# Mutating a nanobody against a putative pterin-4-alpha-carbinolamine dehydratase

The target is a putative pterin-4-alpha-carbinolamine dehydratase from *Streptomyces solincola*.

Target sequence: MGTLAADEVRHRLETMPGWVSDGAGLSKVFRSESFDMSIDFVVAVAELCVEANHHPDLHVRDKRLVTVVFRTRRYGSVTAVDFDLARRVDALFHRMNAI

Starting nanobody, numbered sequentially along the chain: QVQLQESGGGLVQAGGSLRLSCAASGSISRFIFVGWYRQAPGKQRELVAHSFVVGATKYADSVKGRFTISRDNAKNTVYLQMNSLKPEDTAVYYCNALSIPPSSRLPDYWGQGTQVTVSS

This is the structural model for those sequences.
């Protein structure tokens, strides 16, 4: 798995509102309508990431705030897989909230 | 490879009730959500209700308080209880499910639809 150069990371982030990089990972805070929706979102993200064999940090706080963090700790840099999963998480959140 | 089959539609007078059923060929507990859409003649298909895997539900504003979605995992069936029906609820109702993708896609599954007609 290859890490991405800083310029490539910045370029990819241009099309991904709300995702931020600290150079070692990608993170975004999602605001759900309710605690129940937060839990359903966490479960859906977990299932997605288990299928991809790439495990995020997931934090639920204040009932409605879900933080999703992707990183590859061994090399301390963002990978193409991190971006692919982040885009899929966005699509998942959008689909779940399409009412 | 999932198949969804709706039933329970029909003709009903305004103020009446119907219960729609959607039988799934696979376990509905493995979908991110299952739910109902409807489409009236000449209109775009609209979301009616979703039931999510852990238990959250969402409803269109036009049906809140009148419609209730539920699921029976043992029967692989999702239901839509429709009370206080109005002529504007007349539409073809479709069962829908969003599965967890094997890699990079979130495929939707759709039923064939069941007609609901509410007369005044």

All structures and binding outcomes here are computed predictions, not measurements.

## Design 1: F52I

Hypothetically, would F52I make this nanobody worse at binding the target or better?

Worse, by prediction. The binder's Phe52, in CDR2, rests against target Met37, Asp40 and Met96, and with isoleucine no reliable bound arrangement emerges. A broad aromatic ring probably fits the methionines better than a smaller, branched side chain. The starting nanobody remains the parent sequence.

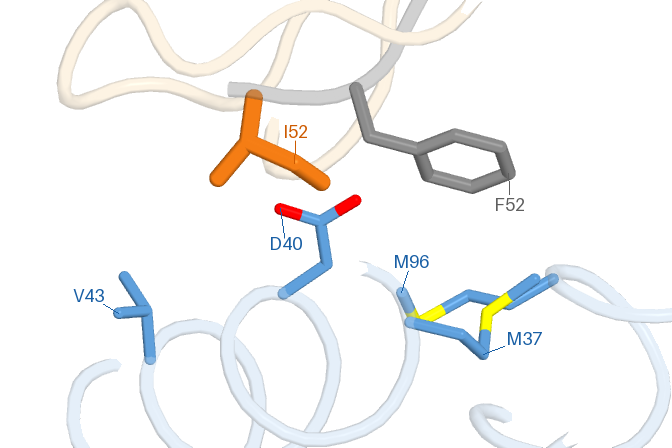
F52I near target Met37, Asp40 and Met96, with the old side chain gray, the new one orange and target residues blue. Each close-up shows one of several predicted models, with close polar atoms joined by dashes; the text follows the consensus of the predictions, so the two can differ.

## Design 2: F33P, F52M, Y59L

Will the target be bound less tightly after F33P, F52M and Y59L?

Yes, less tightly, the prediction says, so all three are dropped. The binder loses the Phe52 ring and that of Phe33, in CDR1, which lies against target Arg95. Its Tyr59 has no steady contact to lose. The new complex is too uncertain to read, and no single mutation can be blamed.

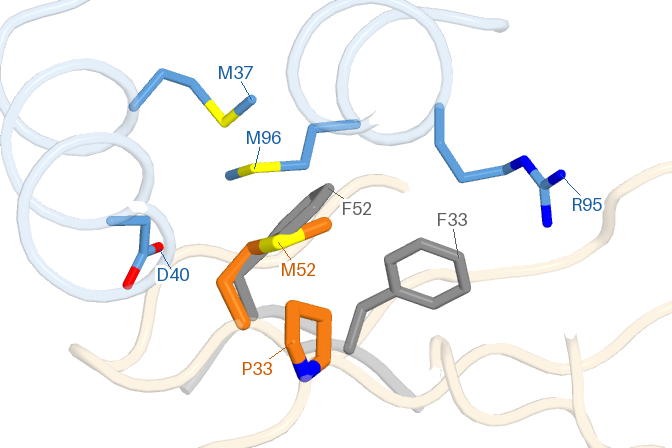
F52M and F33P with target Met37, Asp40, Arg95 and Met96.

## Design 3: F33Y

What does F33Y do to affinity for the target?

It raises predicted affinity. Tyrosine keeps the ring and adds a hydroxyl, yet only grazes target Arg95. The benefit may be indirect, through CDR3: binder Ser104 now meets target Arg88, and the backbone of binder Leu106 hydrogen-bonds to Arg95. F33Y joins the parent sequence.

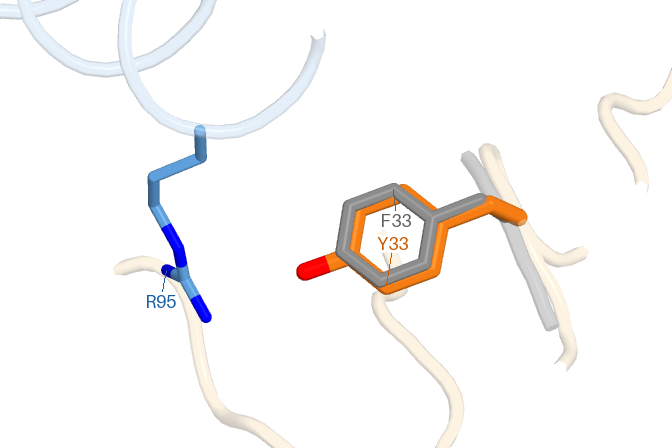
F33Y beside target Arg95.

## Design 4: A56I

Would you estimate that A56I improves, impairs or maintains binding?

It likely impairs binding severely and is discarded. The binder's Ala56, in CDR2, nestles against target Asp36, Met37 and Asp40, with its backbone hydrogen-bonded to Asp40. The isoleucine variant cannot be placed reliably, which suggests too little room for a bulky, branched side chain.

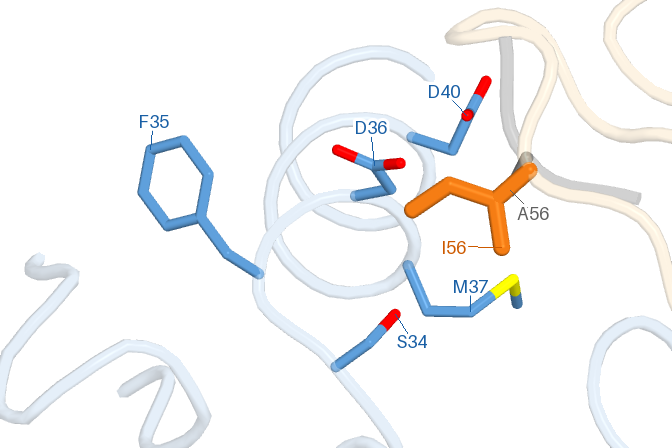
A56I laid onto the parent sequence's pose, near target Asp36, Met37 and Asp40.

## Design 5: V53E, Y59R, L98I

Would V53E, Y59R and L98I together make binding worse or better?

Far worse in the prediction, and none is kept. In the parent sequence, the Val53 backbone bonds to target Asp40, Leu98 leans on target Arg95, and Tyr59 has no consistent partner. No convincing complex forms afterward. Glutamate may be repelled by target Asp40 and Glu47, but its effect is not isolated.

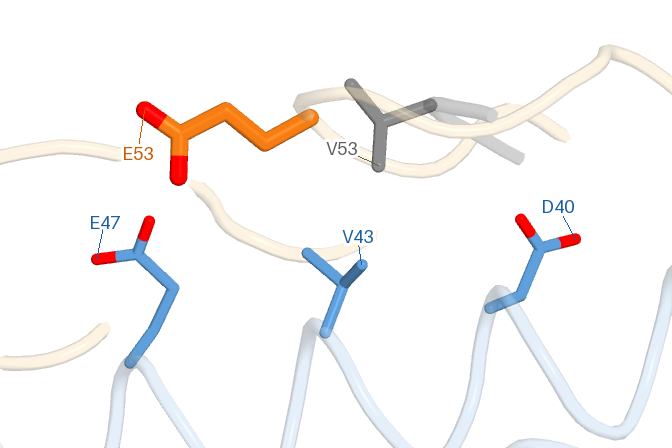
V53E near target Asp40, Val43 and Glu47.

## Design 6: D108G

Will the target be held less tightly after D108G?

Yes, much less tightly, as modelled. The binder's Asp108, in CDR3, forms a salt bridge with target Arg95. Glycine cannot supply that charge, which plausibly explains why the variant finds no dependable binding position. Asp108 stays.

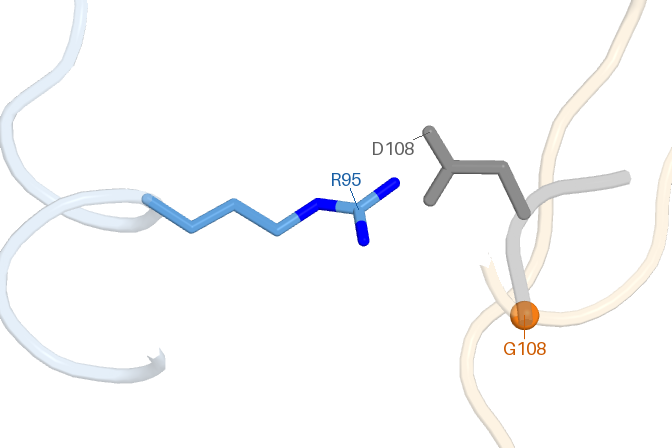
D108G beside target Arg95.

## Design 7: L98F

What happens to affinity with L98F?

Predicted affinity falls sharply, so leucine stays. The binder's Leu98, in CDR3, contacts target Arg95, while the contacts of phenylalanine cannot be established. Both are hydrophobic, so the larger, rigid ring may simply be a poor fit.

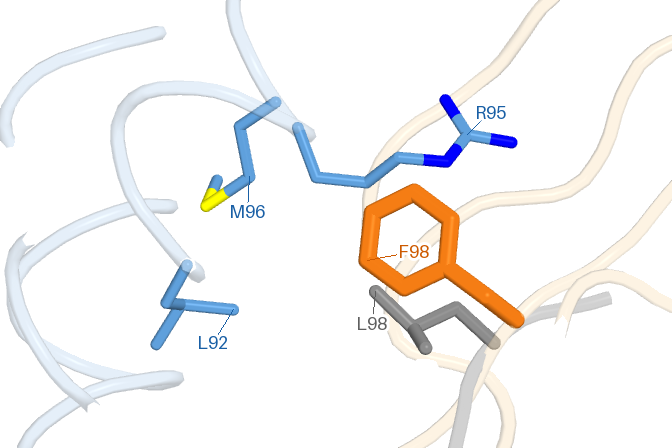
L98F near target Leu92, Arg95 and Met96.

## Design 8: I32F, I100R, D108A

Are I32F, I100R and D108A likely to improve, impair or maintain binding?

They likely impair it and are set aside. In the parent sequence, Ile32 touches target Ala44 and Met96, Ile100 touches target Glu47 and Leu48, and Asp108 pairs with target Arg95. The variant's placement is uncertain. Losing the salt bridge is a plausible cost, as in design 6, though the other mutations may also matter.

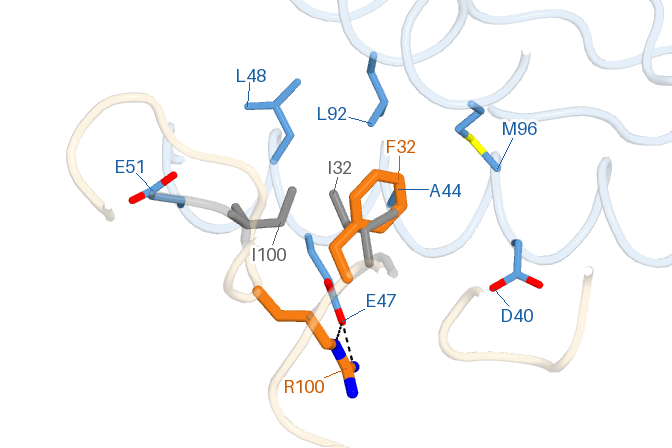
I32F and I100R with target Ala44, Glu47, Leu48 and Met96.

## Design 9: G55D

Hypothetically, would G55D make this a worse binder or a better one?

Far worse, according to the prediction, with no trustworthy bound structure. The binder's Gly55, in CDR2, hydrogen-bonds through its backbone to target Asp40. Aspartate brings a like charge close to that partner and may also strain the loop. Glycine is retained.

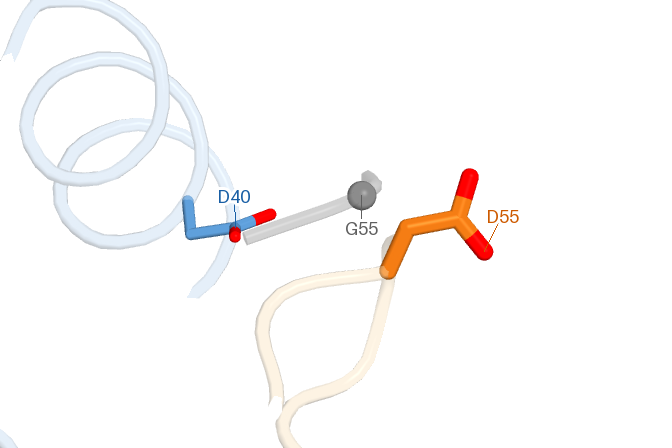
G55D beside target Asp40.

## Design 10: V53R

Will the target be bound less tightly after V53R?

No, it is predicted to be bound more tightly. The binder's Arg53, in CDR2, keeps valine's backbone hydrogen bond to target Asp40 and adds a salt bridge with target Glu47. That pairing seems to outweigh the lost packing between binder Ser104 and target Arg88. V53R enters the parent sequence.

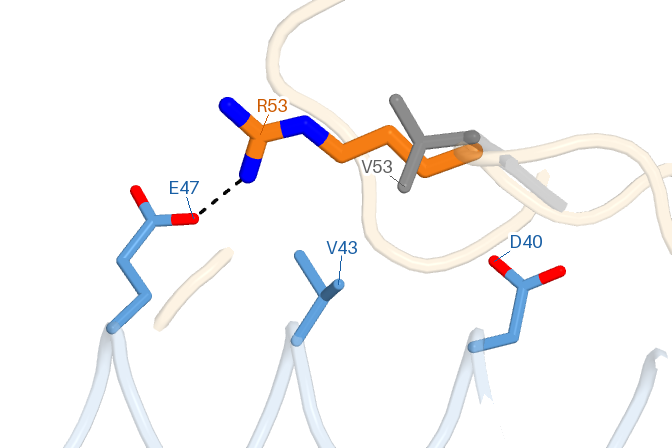
V53R with target Asp40, Val43 and Glu47.

## Design 11: D108Y

What does D108Y do to affinity?

It lowers computed affinity and is not kept. Tyrosine lies against target Arg95 but cannot reproduce aspartate's salt bridge. Together with D108G, this suggests that contact alone does not replace the negative charge.

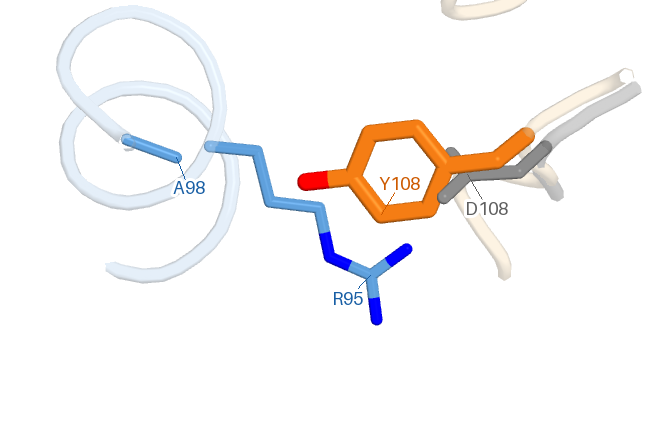
D108Y near target Arg95 and Ala98.

## Design 12: G55S, I100V, S104G

Would you expect G55S, I100V and S104G to improve, impair or maintain binding?

They likely impair it greatly, leaving the parent sequence unchanged. Binder Ser55 keeps the backbone bond to target Asp40 and adds hydrogen bonds to that residue and the backbone of target Asp36 and Met37. Its neighbors lose contacts, however: Arg53 its bond to Asp40, Phe52 its packing against Asp40, and Val54 its contact with target Val43, though it gains target Asp36.

In CDR3, Val100 only brushes target Glu47, where isoleucine sits snugly, and the Gly104 backbone bonds to target Arg88. New hydrogen bonds may not make up for a displaced CDR2, although the mutations' effects cannot be separated.

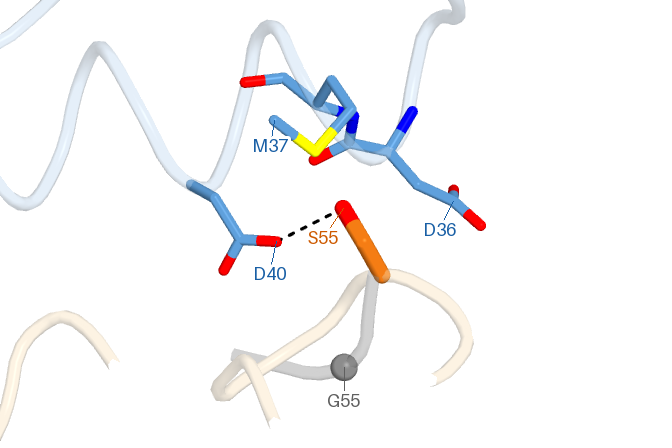
G55S with target Asp36, Met37 and Asp40.

## Design 13: G55Y

Would G55Y leave the nanobody worse at binding or better?

Worse, as modelled, so glycine stays. Binder Tyr55 retains the backbone bond to target Asp40 and rests on both it and target Asp36. Binder His50 gains contact with target Ile99, while binder Ala56 stops packing against Asp40. Tyrosine costs less than the smaller aspartate does, so size alone is a poor explanation. The loop may prefer a backbone shape that glycine adopts most easily.

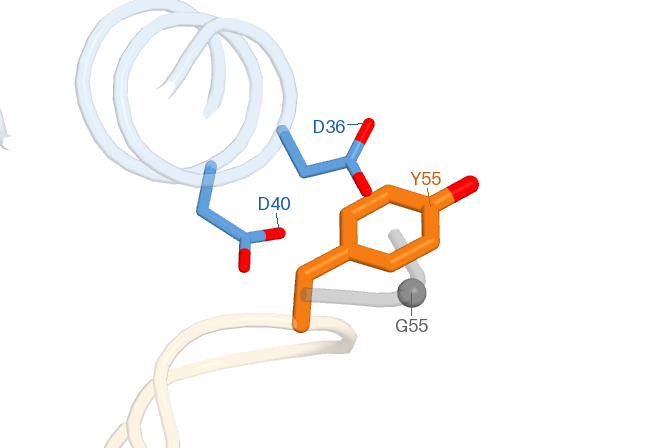
G55Y beside target Asp36 and Asp40.

## Design 14: K58R, S104G

Will K58R and S104G loosen the hold on the target?

No, the predicted hold is tighter, and both join the parent sequence. The binder's Lys58, in CDR2, has a salt bridge with target Glu33 and a hydrogen bond to the backbone of target Asn97. Arginine keeps these, adds bonds to the target backbone at Met96 and Ala98, and lies against target Glu33, Met37 and Asn97. Its broad guanidinium group suits such a cluster of acceptors.

Binder Gly104 forms a backbone bond to target Arg88, which serine only skims, and binder Tyr33 gains contact with target Met96. Either mutation, or both, could account for the gain.

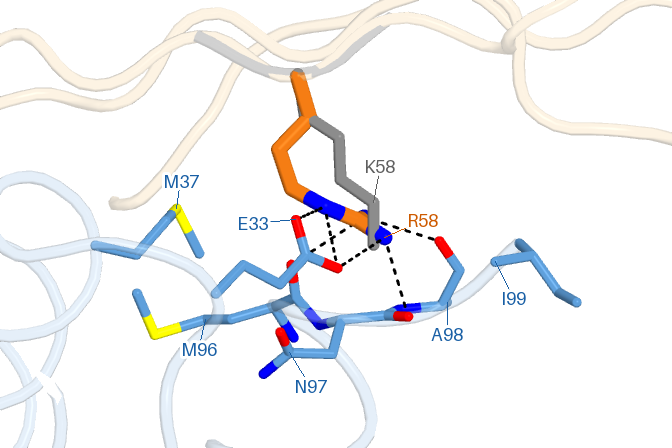
K58R with target Glu33, Met37, Met96, Asn97 and Ala98.

## Design 15: R53I

How does R53I affect affinity for the target?

It lowers predicted affinity steeply, and arginine stays. Isoleucine keeps the backbone bond to target Asp40 and touches target Val43, but gives up the salt bridge with target Glu47. Binder Arg58 also loses its packing against target Glu33. Binder Arg30 now pairs with Glu47, binder Ile32 touches it, and binder Val54 reaches target Ile39. A positive charge at position 53 appears valuable, though these contacts do not fully explain so large a drop.

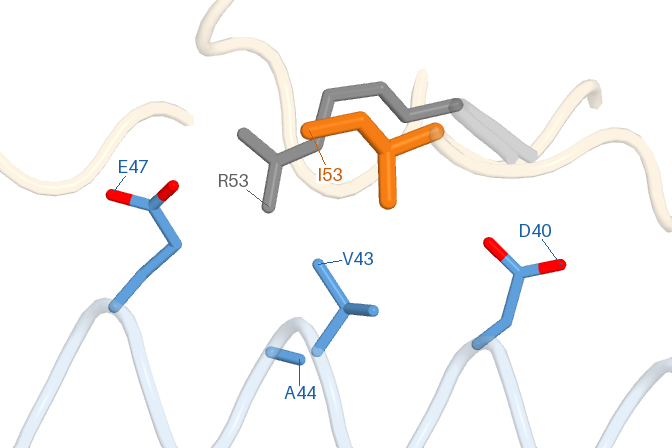
R53I near target Asp40, Val43 and Glu47.

## Design 16: I32V, P101G, S103G

By your estimate, do I32V, P101G and S103G improve, impair or maintain binding?

They likely improve it, and all are kept. Binder Val32, in CDR1, retains isoleucine's contacts with target Ala44 and Met96 and adds Leu92. In CDR3, Gly101 only grazes target Glu51, as proline does. Gly103 keeps serine's backbone bond to target Arg88 and adds one to the backbone of Glu51, a residue that binder Ile100 now touches too.

Meanwhile, binder Arg58 loses its bonds to target Met96 and Asn97, and binder Leu106 its bond to target Arg95. The glycines may let CDR3 settle against the target, but no mutation is tested alone.

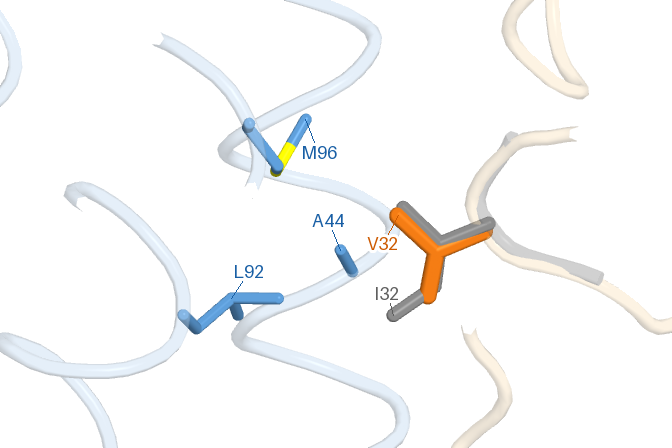
I32V with target Ala44, Leu92 and Met96.

## What the target wants from a binder

Design 16 is the best overall, with far better predicted binding than the starting nanobody and a confidently modelled interface. It carries I32V, F33Y, V53R, K58R, P101G, S103G and S104G.

Final sequence: QVQLQESGGGLVQAGGSLRLSCAASGSISRFVYVGWYRQAPGKQRELVAHSFRVGATRYADSVKGRFTISRDNAKNTVYLQMNSLKPEDTAVYYCNALSIGPGGRLPDYWGQGTQVTVSS

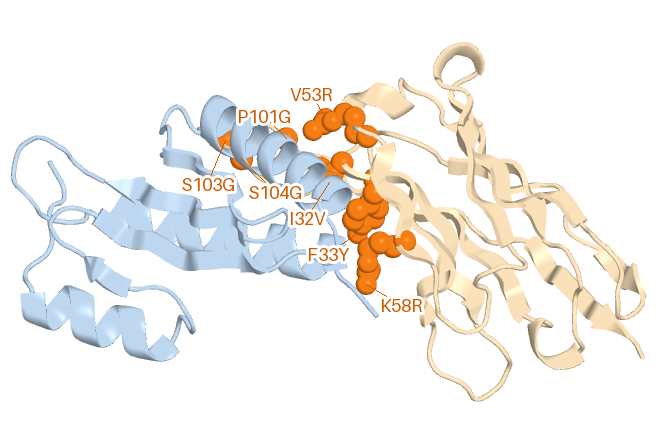
The final complex, with the target pale blue, the binder pale orange and side chains that differ from the start as orange spheres.

On this largely helical site, the predictions favor a binder whose backbone at positions 53 to 56 hydrogen-bonds to target Asp40, with glycine at 55 and a small residue at 56. They also favor complementary charges: binder Arg53 with target Glu47, binder Arg58 with target Glu33, and binder Asp108 with target Arg95.

For packing, the favored binder has an aromatic Phe52 against target Met37 and Met96, with its Tyr33 and Leu98 against target Arg95. Its aliphatic Val32, Ile100 and Leu106 cover the helices around target Ala44, Leu48 and Leu92, while its Gly103 and Gly104 offer backbone bonds to target Arg88. Support for Val32, Arg58 and the new glycines comes only from combined mutations.

The predictions argue against removing the binder's ring at 52, replacing its Gly55, adding bulk at 56 or 98, removing the charge at 53 or 108, or placing an acidic side chain beside target Asp40.